# Nanobody variants against a START domain-containing protein

A phenylalanine on a helix is the most distinctive residue of this site on the target, a START domain-containing protein. The site also takes in helical leucines, strands bearing arginines, and a largely polar loop.

Target sequence: RKYILSCKQNEVPLSVPWDPSNQKGMGFNNVLALTLLASRGAWELVSVQNGIKLYSCEEGGLLSFRIEMRACVSAEQAFLLLSDLQHRAAWDKHYQKCSLIQAADEDDAIYSVESLAIRKGLRPQDFVVLMSRRRPCQSSRDPYVIAFRSVTLPAAPPSPDFTRSEVLCAGFIVQQLNSSETRISYYNQATPAVLPYISKDIAGLSVESHALFLACKTFLENN

Starting nanobody: QLQLVESGGGLVQAGGSLRLSCTASGSTGNMGWFRQGPGKEREFVAYIFKGGGLTYYADSVKGRFTISRDNAKNTLYLQMNSLKSEDTAVYYCAALVVDDSVNFVWGKGTRVTVSS

Here is the predicted structure of the unmutated complex.
């Protein structure tokens, strides 16, 4: 199946304004959007390497992708490690710097993220993202969820040093499978910031995604 | 296969109340209510985590609607008070089901019509 080589990203709603009077609602909407993305029935397997599966889904002219893997780490530990953005640079080579702008509570916080330029010769990217996370209750087999979406803040206006980029819907769903293994699924709805990963062919996308998430799996299992 | 059956919809005057129920054929994870008004996309109304202690509401229904669940009966409820004409919609029950993948299972819906 062919990936979209040109994307209608500029026709998708942009970052939403952060509303301090509705922090709980905005955090949950972020989590709900990721959960709805994960629940689509049209995920198609693209490739498998080292037990790491890449899927794609096209809906409404947008390409989304899903990485699924198993790791020898507890779901709770994976959740804590993956939601700690200070450690993301240890496995994500595109991730350069993270700064907390504002914490609504333990589970909803806004970060400034600096990332590699889309191409050589372009400015590096920055993001202002709401990270929203939710745990299952103690007696539930529901997954842990870590969701990201771009927001706008007066305190974090765009800077001429960076290209302000956007995350529409991205995140991790983390599910304990048994006493020793956890299923980790990553989702991303394609945006201009993801386009360098969306190769003109399946081989390019597969190579980049598998290398990245093999590093992620190794990081989770060693910590 | 999990099935969800909604009930309690009907015709009600503005300012009135209705209580929706959704009975699941088996155990579920988190559950929620969504609605679809005439010519609109399906929108979020209310959500409750399996433990029952965490609830979330759309801004348009906060203070008027209350979501609850009875896990022993596999039943989800939506108490709707101070109904407005803009609440007219088909209301859908949704349940999170975690098997080989994460899925929402949807009911067939129950119609709520609020007359002025």
């Amino acid at each position: 199946r062919k990936y979209i080589l040109s994307c209608k990203q500029n026709e998708v709603p942009l970052s939403v304004p952060w509303d301090p009077s509705n922090q709980k609602g905005m955090g949950f909407n972020n989590v709900l959007a990721l959960t709805l993305l994960a629940s689509r029935g049209a995920w198609e397997l693209v490739s498998v390497q080292n037990g790491i599966k890449l899927y794609s889904c096209e809906e409404g002219g947008l390409l989304s992708f899903r990485i699924e893997m198993r790791a020898c780490v507890s779901a709770e530990q994976a959740f804590l490690l993956l939601s700690d953005l200070q450690h993301r640079a240890a496995w994500d080579k595109h991730y350069q710097k993270c700064s907390l702008i504002q914490a609504a509570d333990e589970d909803d916080a806004i970060y400034s993220v600096e990332s590699l330029a889309i191409r050589k010769g372009l400015r590096p990217q920055d993001f202002v993202v709401l990270m929203s996370r939710r745990r299952p209750c103690q007696s539930s087999r529901d997954p842990y969820v870590i969701a990201f979406r771009s927001v706008t803040l007066p305190a974090a206006p765009p800077s001429p040093d960076f290209t302000r980029s956007e995350v529409l819907c991205a995140g991790f769903i983390v599910q304990q499978l048994n006493s020793s293994e956890t299923r980790i699924s990553y989702y991303n709805q394609a945006t201009p910031a993801v386009l360098p990963y969306i190769s003109k062919d399946i081989a390019g996308l597969s190579v980049e995604s598998h290398a990245l998430f093999l590093a992620c799996k190794t990081f989770l299992e060693n910590n | 296969q999990l099935q969800l059956v909604e009930s309690g919809g009907g015709l009600v005057q503005a300012g009135g109340s209705l209580r929706l129920s959704c009975t699941a054929s088996g155990s579920t994870g988190n559950m929620g209510w969504f609605r679809q008004g005439p010519g609109k996309e399906r929108e979020f109304v209310a959500y409750i985590f399996k433990g029952g202690g965490l609830t979330y509401y759309a801004d348009s229904v906060k203070g008027r609607f209350t979501i609850s669940r009875d896990n022993a009966k596999n039943t989800l409820y939506l108490q709707m008070n101070s109904l407005k004409s803009e609440d007219t919609a088909v209301y859908y029950c949704a349940a999170l089901v975690v098997d080989d993948s994460v899925n929402f299972v949807w009911g067939k819906g129950t119609r709520v019509t609020v007359s002025s």

All structures and binding effects here are computed, and would need experiments to confirm them. Numbering runs sequentially along each chain and follows no antibody scheme. Every swap is in the binder, and each trial is compared with the baseline, the best design so far.

## Trial 1: Y47I/F49W

Y47I/F49W is expected to reduce affinity sharply. In the baseline, binder Y47 rests on target F28, and binder F49 lies against target R134. The variant cannot be placed reliably, so its contacts are unknown. Isoleucine gives up an aromatic face and tryptophan adds bulk, and either could spoil the fit.

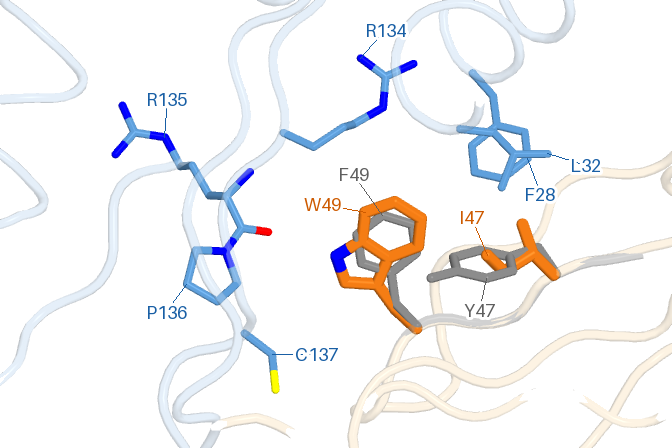
Y47I/F49W overlaid on the baseline pose near target F28, L32 and R134, with old side chains gray, new ones orange and target residues blue. These views use one predicted model apiece and draw its polar contacts as dashes; the text counts only contacts that most of the models share.

## Trial 2: S101E/N103E

Computed binding goes far down with S101E/N103E. Binder S101 only grazes target R183, as binder N103 does target S39. Glutamate might seem a natural partner for arginine, but no dependable binding position emerges, and such light contacts do not explain the loss.

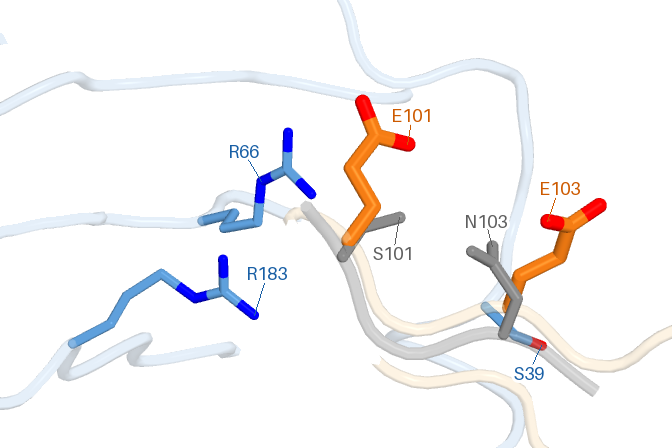
S101E/N103E with target S39, R66 and R183.

## Trial 3: Y47H/L96D

Y47H/L96D is predicted to be very harmful. Binder Y47 and L96 originally sit against target F28 and D142, respectively, while the variant's placement is uncertain. Histidine offers a smaller, more polar ring, and the new aspartate may be repelled by target D142.

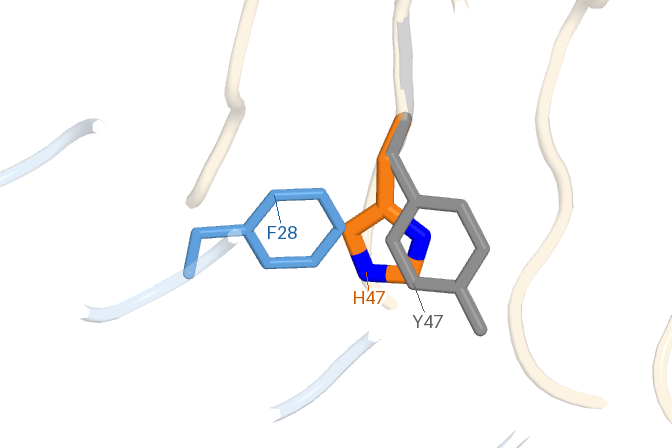
Y47H overlaid on the baseline pose beside target F28.

## Trial 4: Y56W/L96F

The modelled interface deteriorates severely with Y56W/L96F, leaving no trustworthy arrangement. In the baseline, binder Y56 lies across target K24 and F28 and hydrogen-bonds to target R134. Tryptophan lacks the tyrosine hydroxyl, and phenylalanine may be too bulky where binder L96 meets target D142.

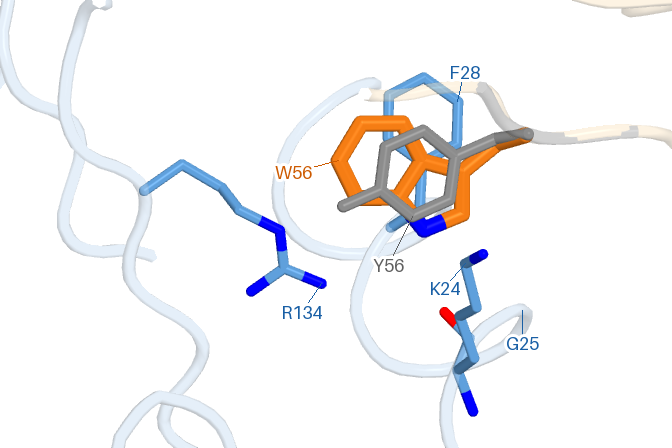
Y56W overlaid on the baseline pose among target K24, G25, F28 and R134.

## Trial 5: V98T/N103Q

Predicted binding is greatly reduced by V98T/N103Q, so the starting design remains the baseline. Binder V98 presses against target Q175 and binder N103 brushes target S39, but the new contacts cannot be assigned. Threonine trades a methyl for a hydroxyl, which may be costly to bury, although the longer glutamine could also be responsible.

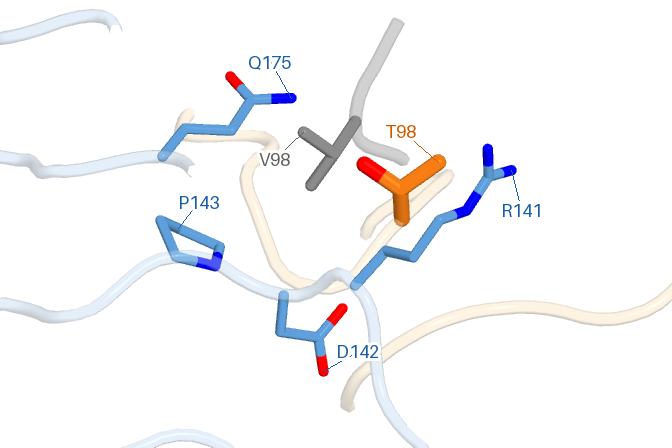
V98T overlaid on the baseline pose near target D142, P143 and Q175.

## Trial 6: F49D/K50S

F49D/K50S is expected to enhance affinity and becomes the baseline. Binder position 49 moves from target R134 to target C137. Binder S50 keeps the lysine's light touch on target S140 and D142 and also grazes C137. Elsewhere, binder V98 gains packing against target P143, while binder N30 loses its backbone hydrogen bond to target D142. A small serine may suit this loop better than a long lysine, but the two swaps cannot be separated.

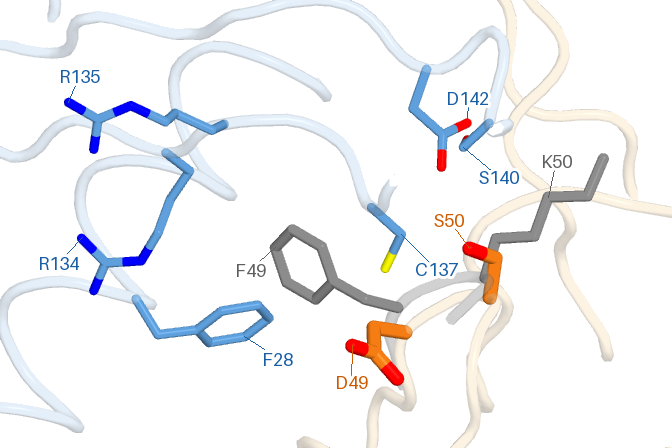
F49D/K50S with target F28, R134, C137, S140 and D142.

## Trial 7: L96K/F104S

With L96K/F104S, computed binding drops steeply. Baseline F104 covers target T35, L36 and S39, while binder L96 now only skims target T35, D142 and P143. The variant has no well-defined placement. Serine probably leaves the helical patch uncovered, and lysine may bring a charge into a sheltered spot.

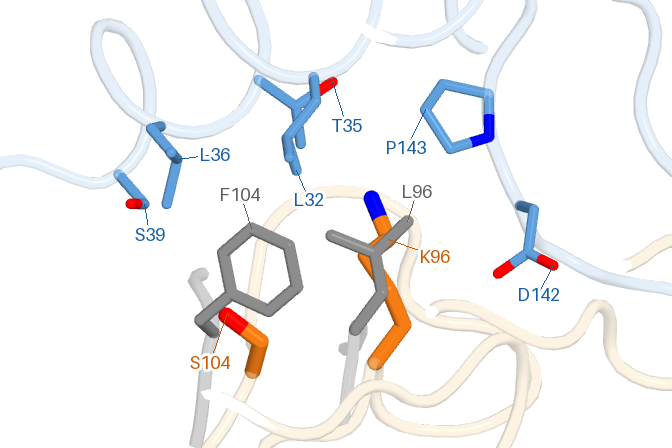
L96K/F104S overlaid on the baseline pose near target T35, L36, S39 and D142.

## Trial 8: N30Y/D99S

N30Y/D99S is predicted to be strongly harmful. Beforehand, binder N30 just reaches target D142, and binder D99 makes backbone hydrogen bonds to target Q175 and R183. Afterwards the geometry is unresolved. Serine could in principle keep backbone bonds, so the cause may be an altered loop shape or crowding by the tyrosine.

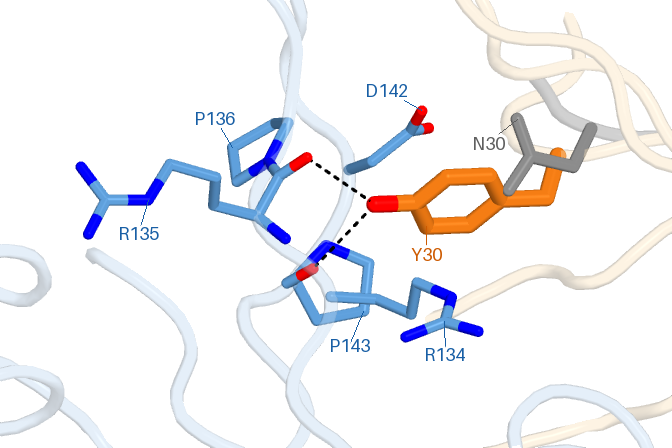
N30Y with target R134, P136, D142 and P143.

## Trial 9: V98Q/D99N

A large loss of affinity is expected from V98Q/D99N. Binder V98 nestles against target P143 and Q175, next to the backbone bonds of binder D99, and no reliable complex forms after the swaps. Glutamine may be too long and polar for this niche, while asparagine removes a negative charge near target R183.

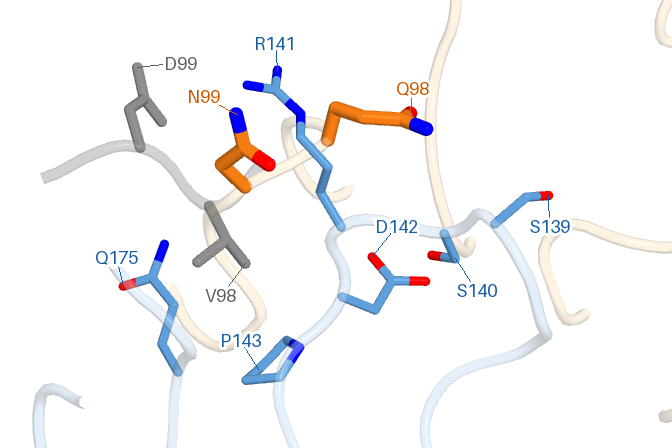
V98Q/D99N overlaid on the baseline pose near target S139 to P143 and Q175.

## Trial 10: Y47I/F104T

Y47I/F104T makes the modelled interface deteriorate badly, and its contacts cannot be read. The swaps remove the rings that meet target F28 and the target patch of T35, L36 and S39. Short, branched side chains plausibly cannot cover the same helical surface.

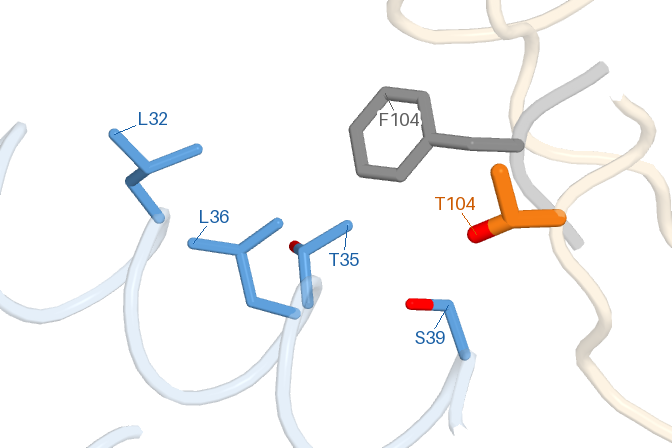
F104T with target L32, T35, L36 and S39.

## Trial 11: V98T/N103Q

Repeated on the current baseline, V98T/N103Q again leaves predicted binding much reduced. Binder V98 here touches target P143 as well as Q175, and binder N103 still skirts target S39. Once more the variant finds no clear seat, so the changes at binder positions 49 and 50 do not rescue this pair.

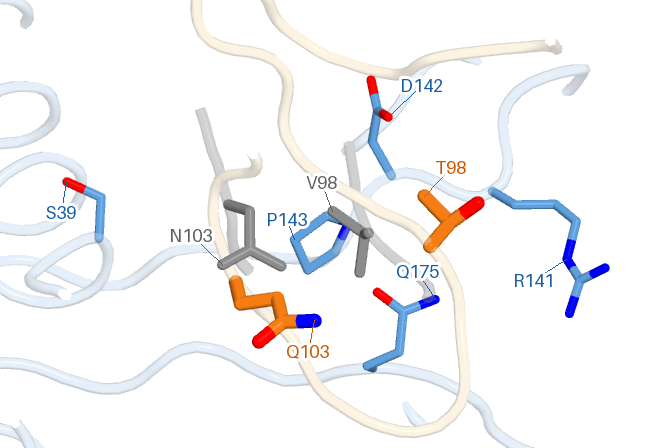
V98T/N103Q with target S39, P143 and Q175.

## Trial 12: G51S/F104L

Computed binding falls heavily with G51S/F104L. Binder G51 lightly meets target C137 and binder F104 spans target T35, L36 and S39, but the variant's orientation is uncertain. Leucine may lack the breadth of the ring despite being hydrophobic. Alternatively, position 51 may need glycine's small size and flexibility.

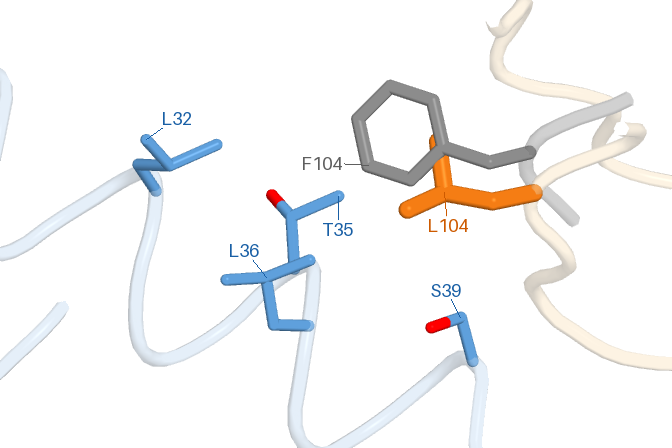
F104L with target L32, T35, L36 and S39.

## Trial 13: N30S/D49F

Predicted binding is improved by N30S/D49F, and both swaps are carried forward. Where asparagine hardly reached target D142, binder S30 hydrogen-bonds to it through both backbone and side chain. The restored binder F49 meets target F28, whereas aspartate lay against target C137.

Elsewhere, binder L96 settles on target T35, binder V98 gains a backbone hydrogen bond to target Q175, and binder D100 forms a salt bridge with target R183. Both the short hydroxyl donor and the aromatic pairing may contribute.

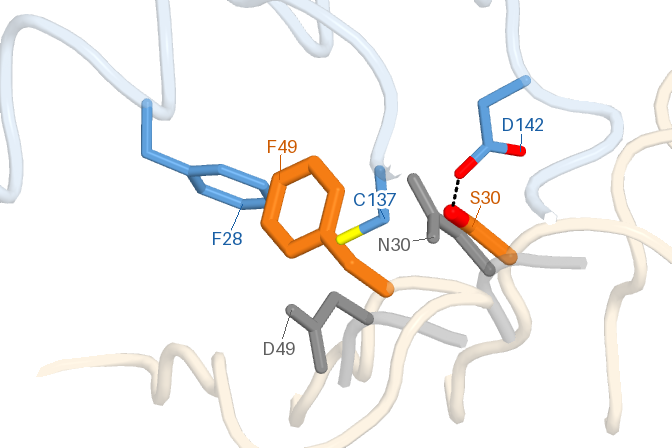
N30S/D49F with target F28, C137 and D142.

## Trial 14: S50Y/D100W

S50Y/D100W is expected to reduce affinity greatly. Binder S50 hydrogen-bonds to target S140 and D142, whereas tyrosine only leans on target S139 and S140. Binder W100 has a backbone hydrogen bond to target R183 in place of the salt bridge, and binder V98 loses its backbone bond to target Q175. The added bulk apparently fails to repay the lost polar pairings.

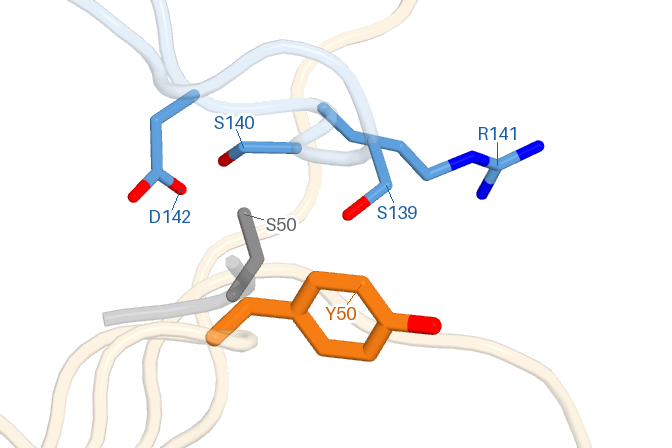
S50Y with target S139, S140, R141 and D142.

## Trial 15: L54E/N103T

Computed binding goes up with L54E/N103T, which becomes the baseline. Binder L54 has no lasting target contact, but glutamate forms a salt bridge with target R134. Binder T103, like asparagine, only grazes target S39.

Binder S27 gains contact with target R141, and binder Y47 with target L32. Binder S50 exchanges its side-chain hydrogen bonds to target S140 and D142 for packing against S140, and binder V98 loses its backbone bond to target Q175. The new charge pair is the likeliest source of the gain, though it is not tested alone.

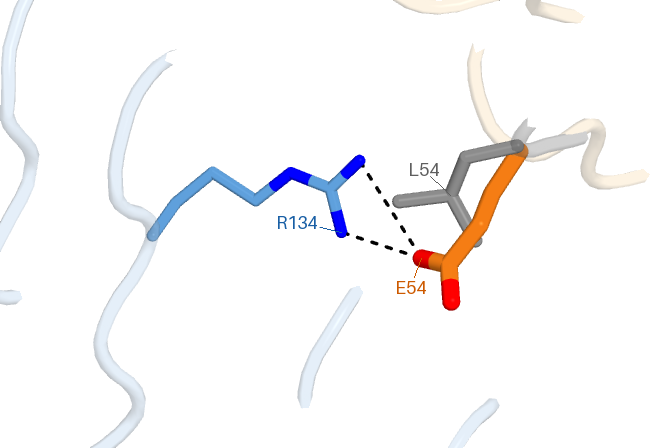
L54E with target R134.

## Trial 16: Y56R/V98I

Y56R/V98I is predicted to be highly harmful, and the baseline stands. Binder R56 lies against target G25 and F28, where tyrosine covered K24 and F28. Binder I98 keeps target P143 and Q175 and adds D142. Binder S27, F49 and S50 lose their packing against target R141, R134 and S140, respectively, although S50 regains a hydrogen bond to S140. Arginine may be unwelcome near target K24 and R134, or the larger isoleucine may nudge the target loop away.

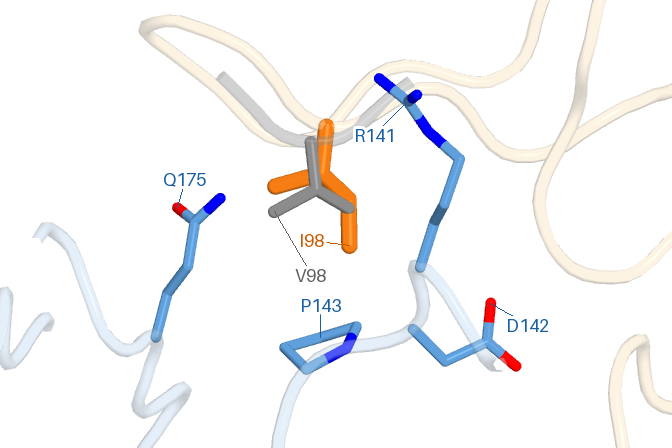
V98I with target R141, D142, P143 and Q175.

## The resulting design

The best design is that of trial 15. It differs from the start by N30S/K50S/L54E/N103T, with greatly improved predicted binding and a confidently modelled interface.

Final nanobody: QLQLVESGGGLVQAGGSLRLSCTASGSTGSMGWFRQGPGKEREFVAYIFSGGGETYYADSVKGRFTISRDNAKNTLYLQMNSLKSEDTAVYYCAALVVDDSVTFVWGKGTRVTVSS

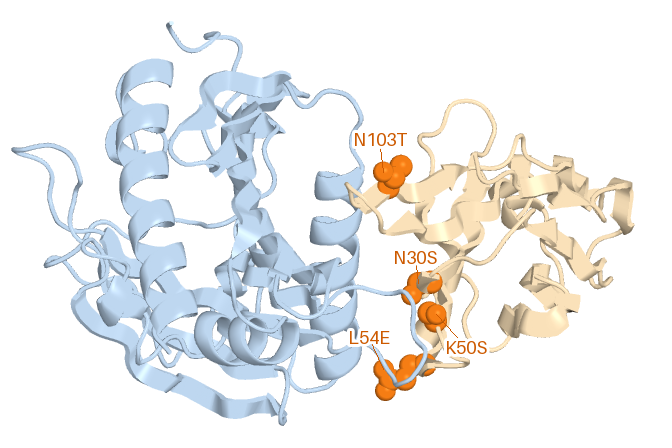
The final complex, with the target pale blue, the binder pale orange and side chains that differ from the start as orange spheres.

## What this target wants

On the target's helical surface, the predictions favor aromatic cover. Binder F44, Y47, F49 and Y56 surround target F28, binder F34 meets target L32 and L36, and binder F104 spans target L32, T35, L36 and S39.

Along the target loop and strands, they favor compact side chains: serines at binder 30 and 50 beside target D142, binder V98 against target P143 and Q175, and binder V102 between target I173 and helical A38. They also favor acids opposite the strand arginines, with binder E54 pairing with target R134 and binder D100 with target R183, beside the backbone bonds of binder D99.

Predicted binding suffers in variants that shrink the rings at binder 47 or 104, replace Y56, L96 or V98, or put large rings at 30, 50 or 100. Adding acid is not enough in itself, as S101E/N103E shows. Because all swaps come in pairs, each single-position preference remains an inference.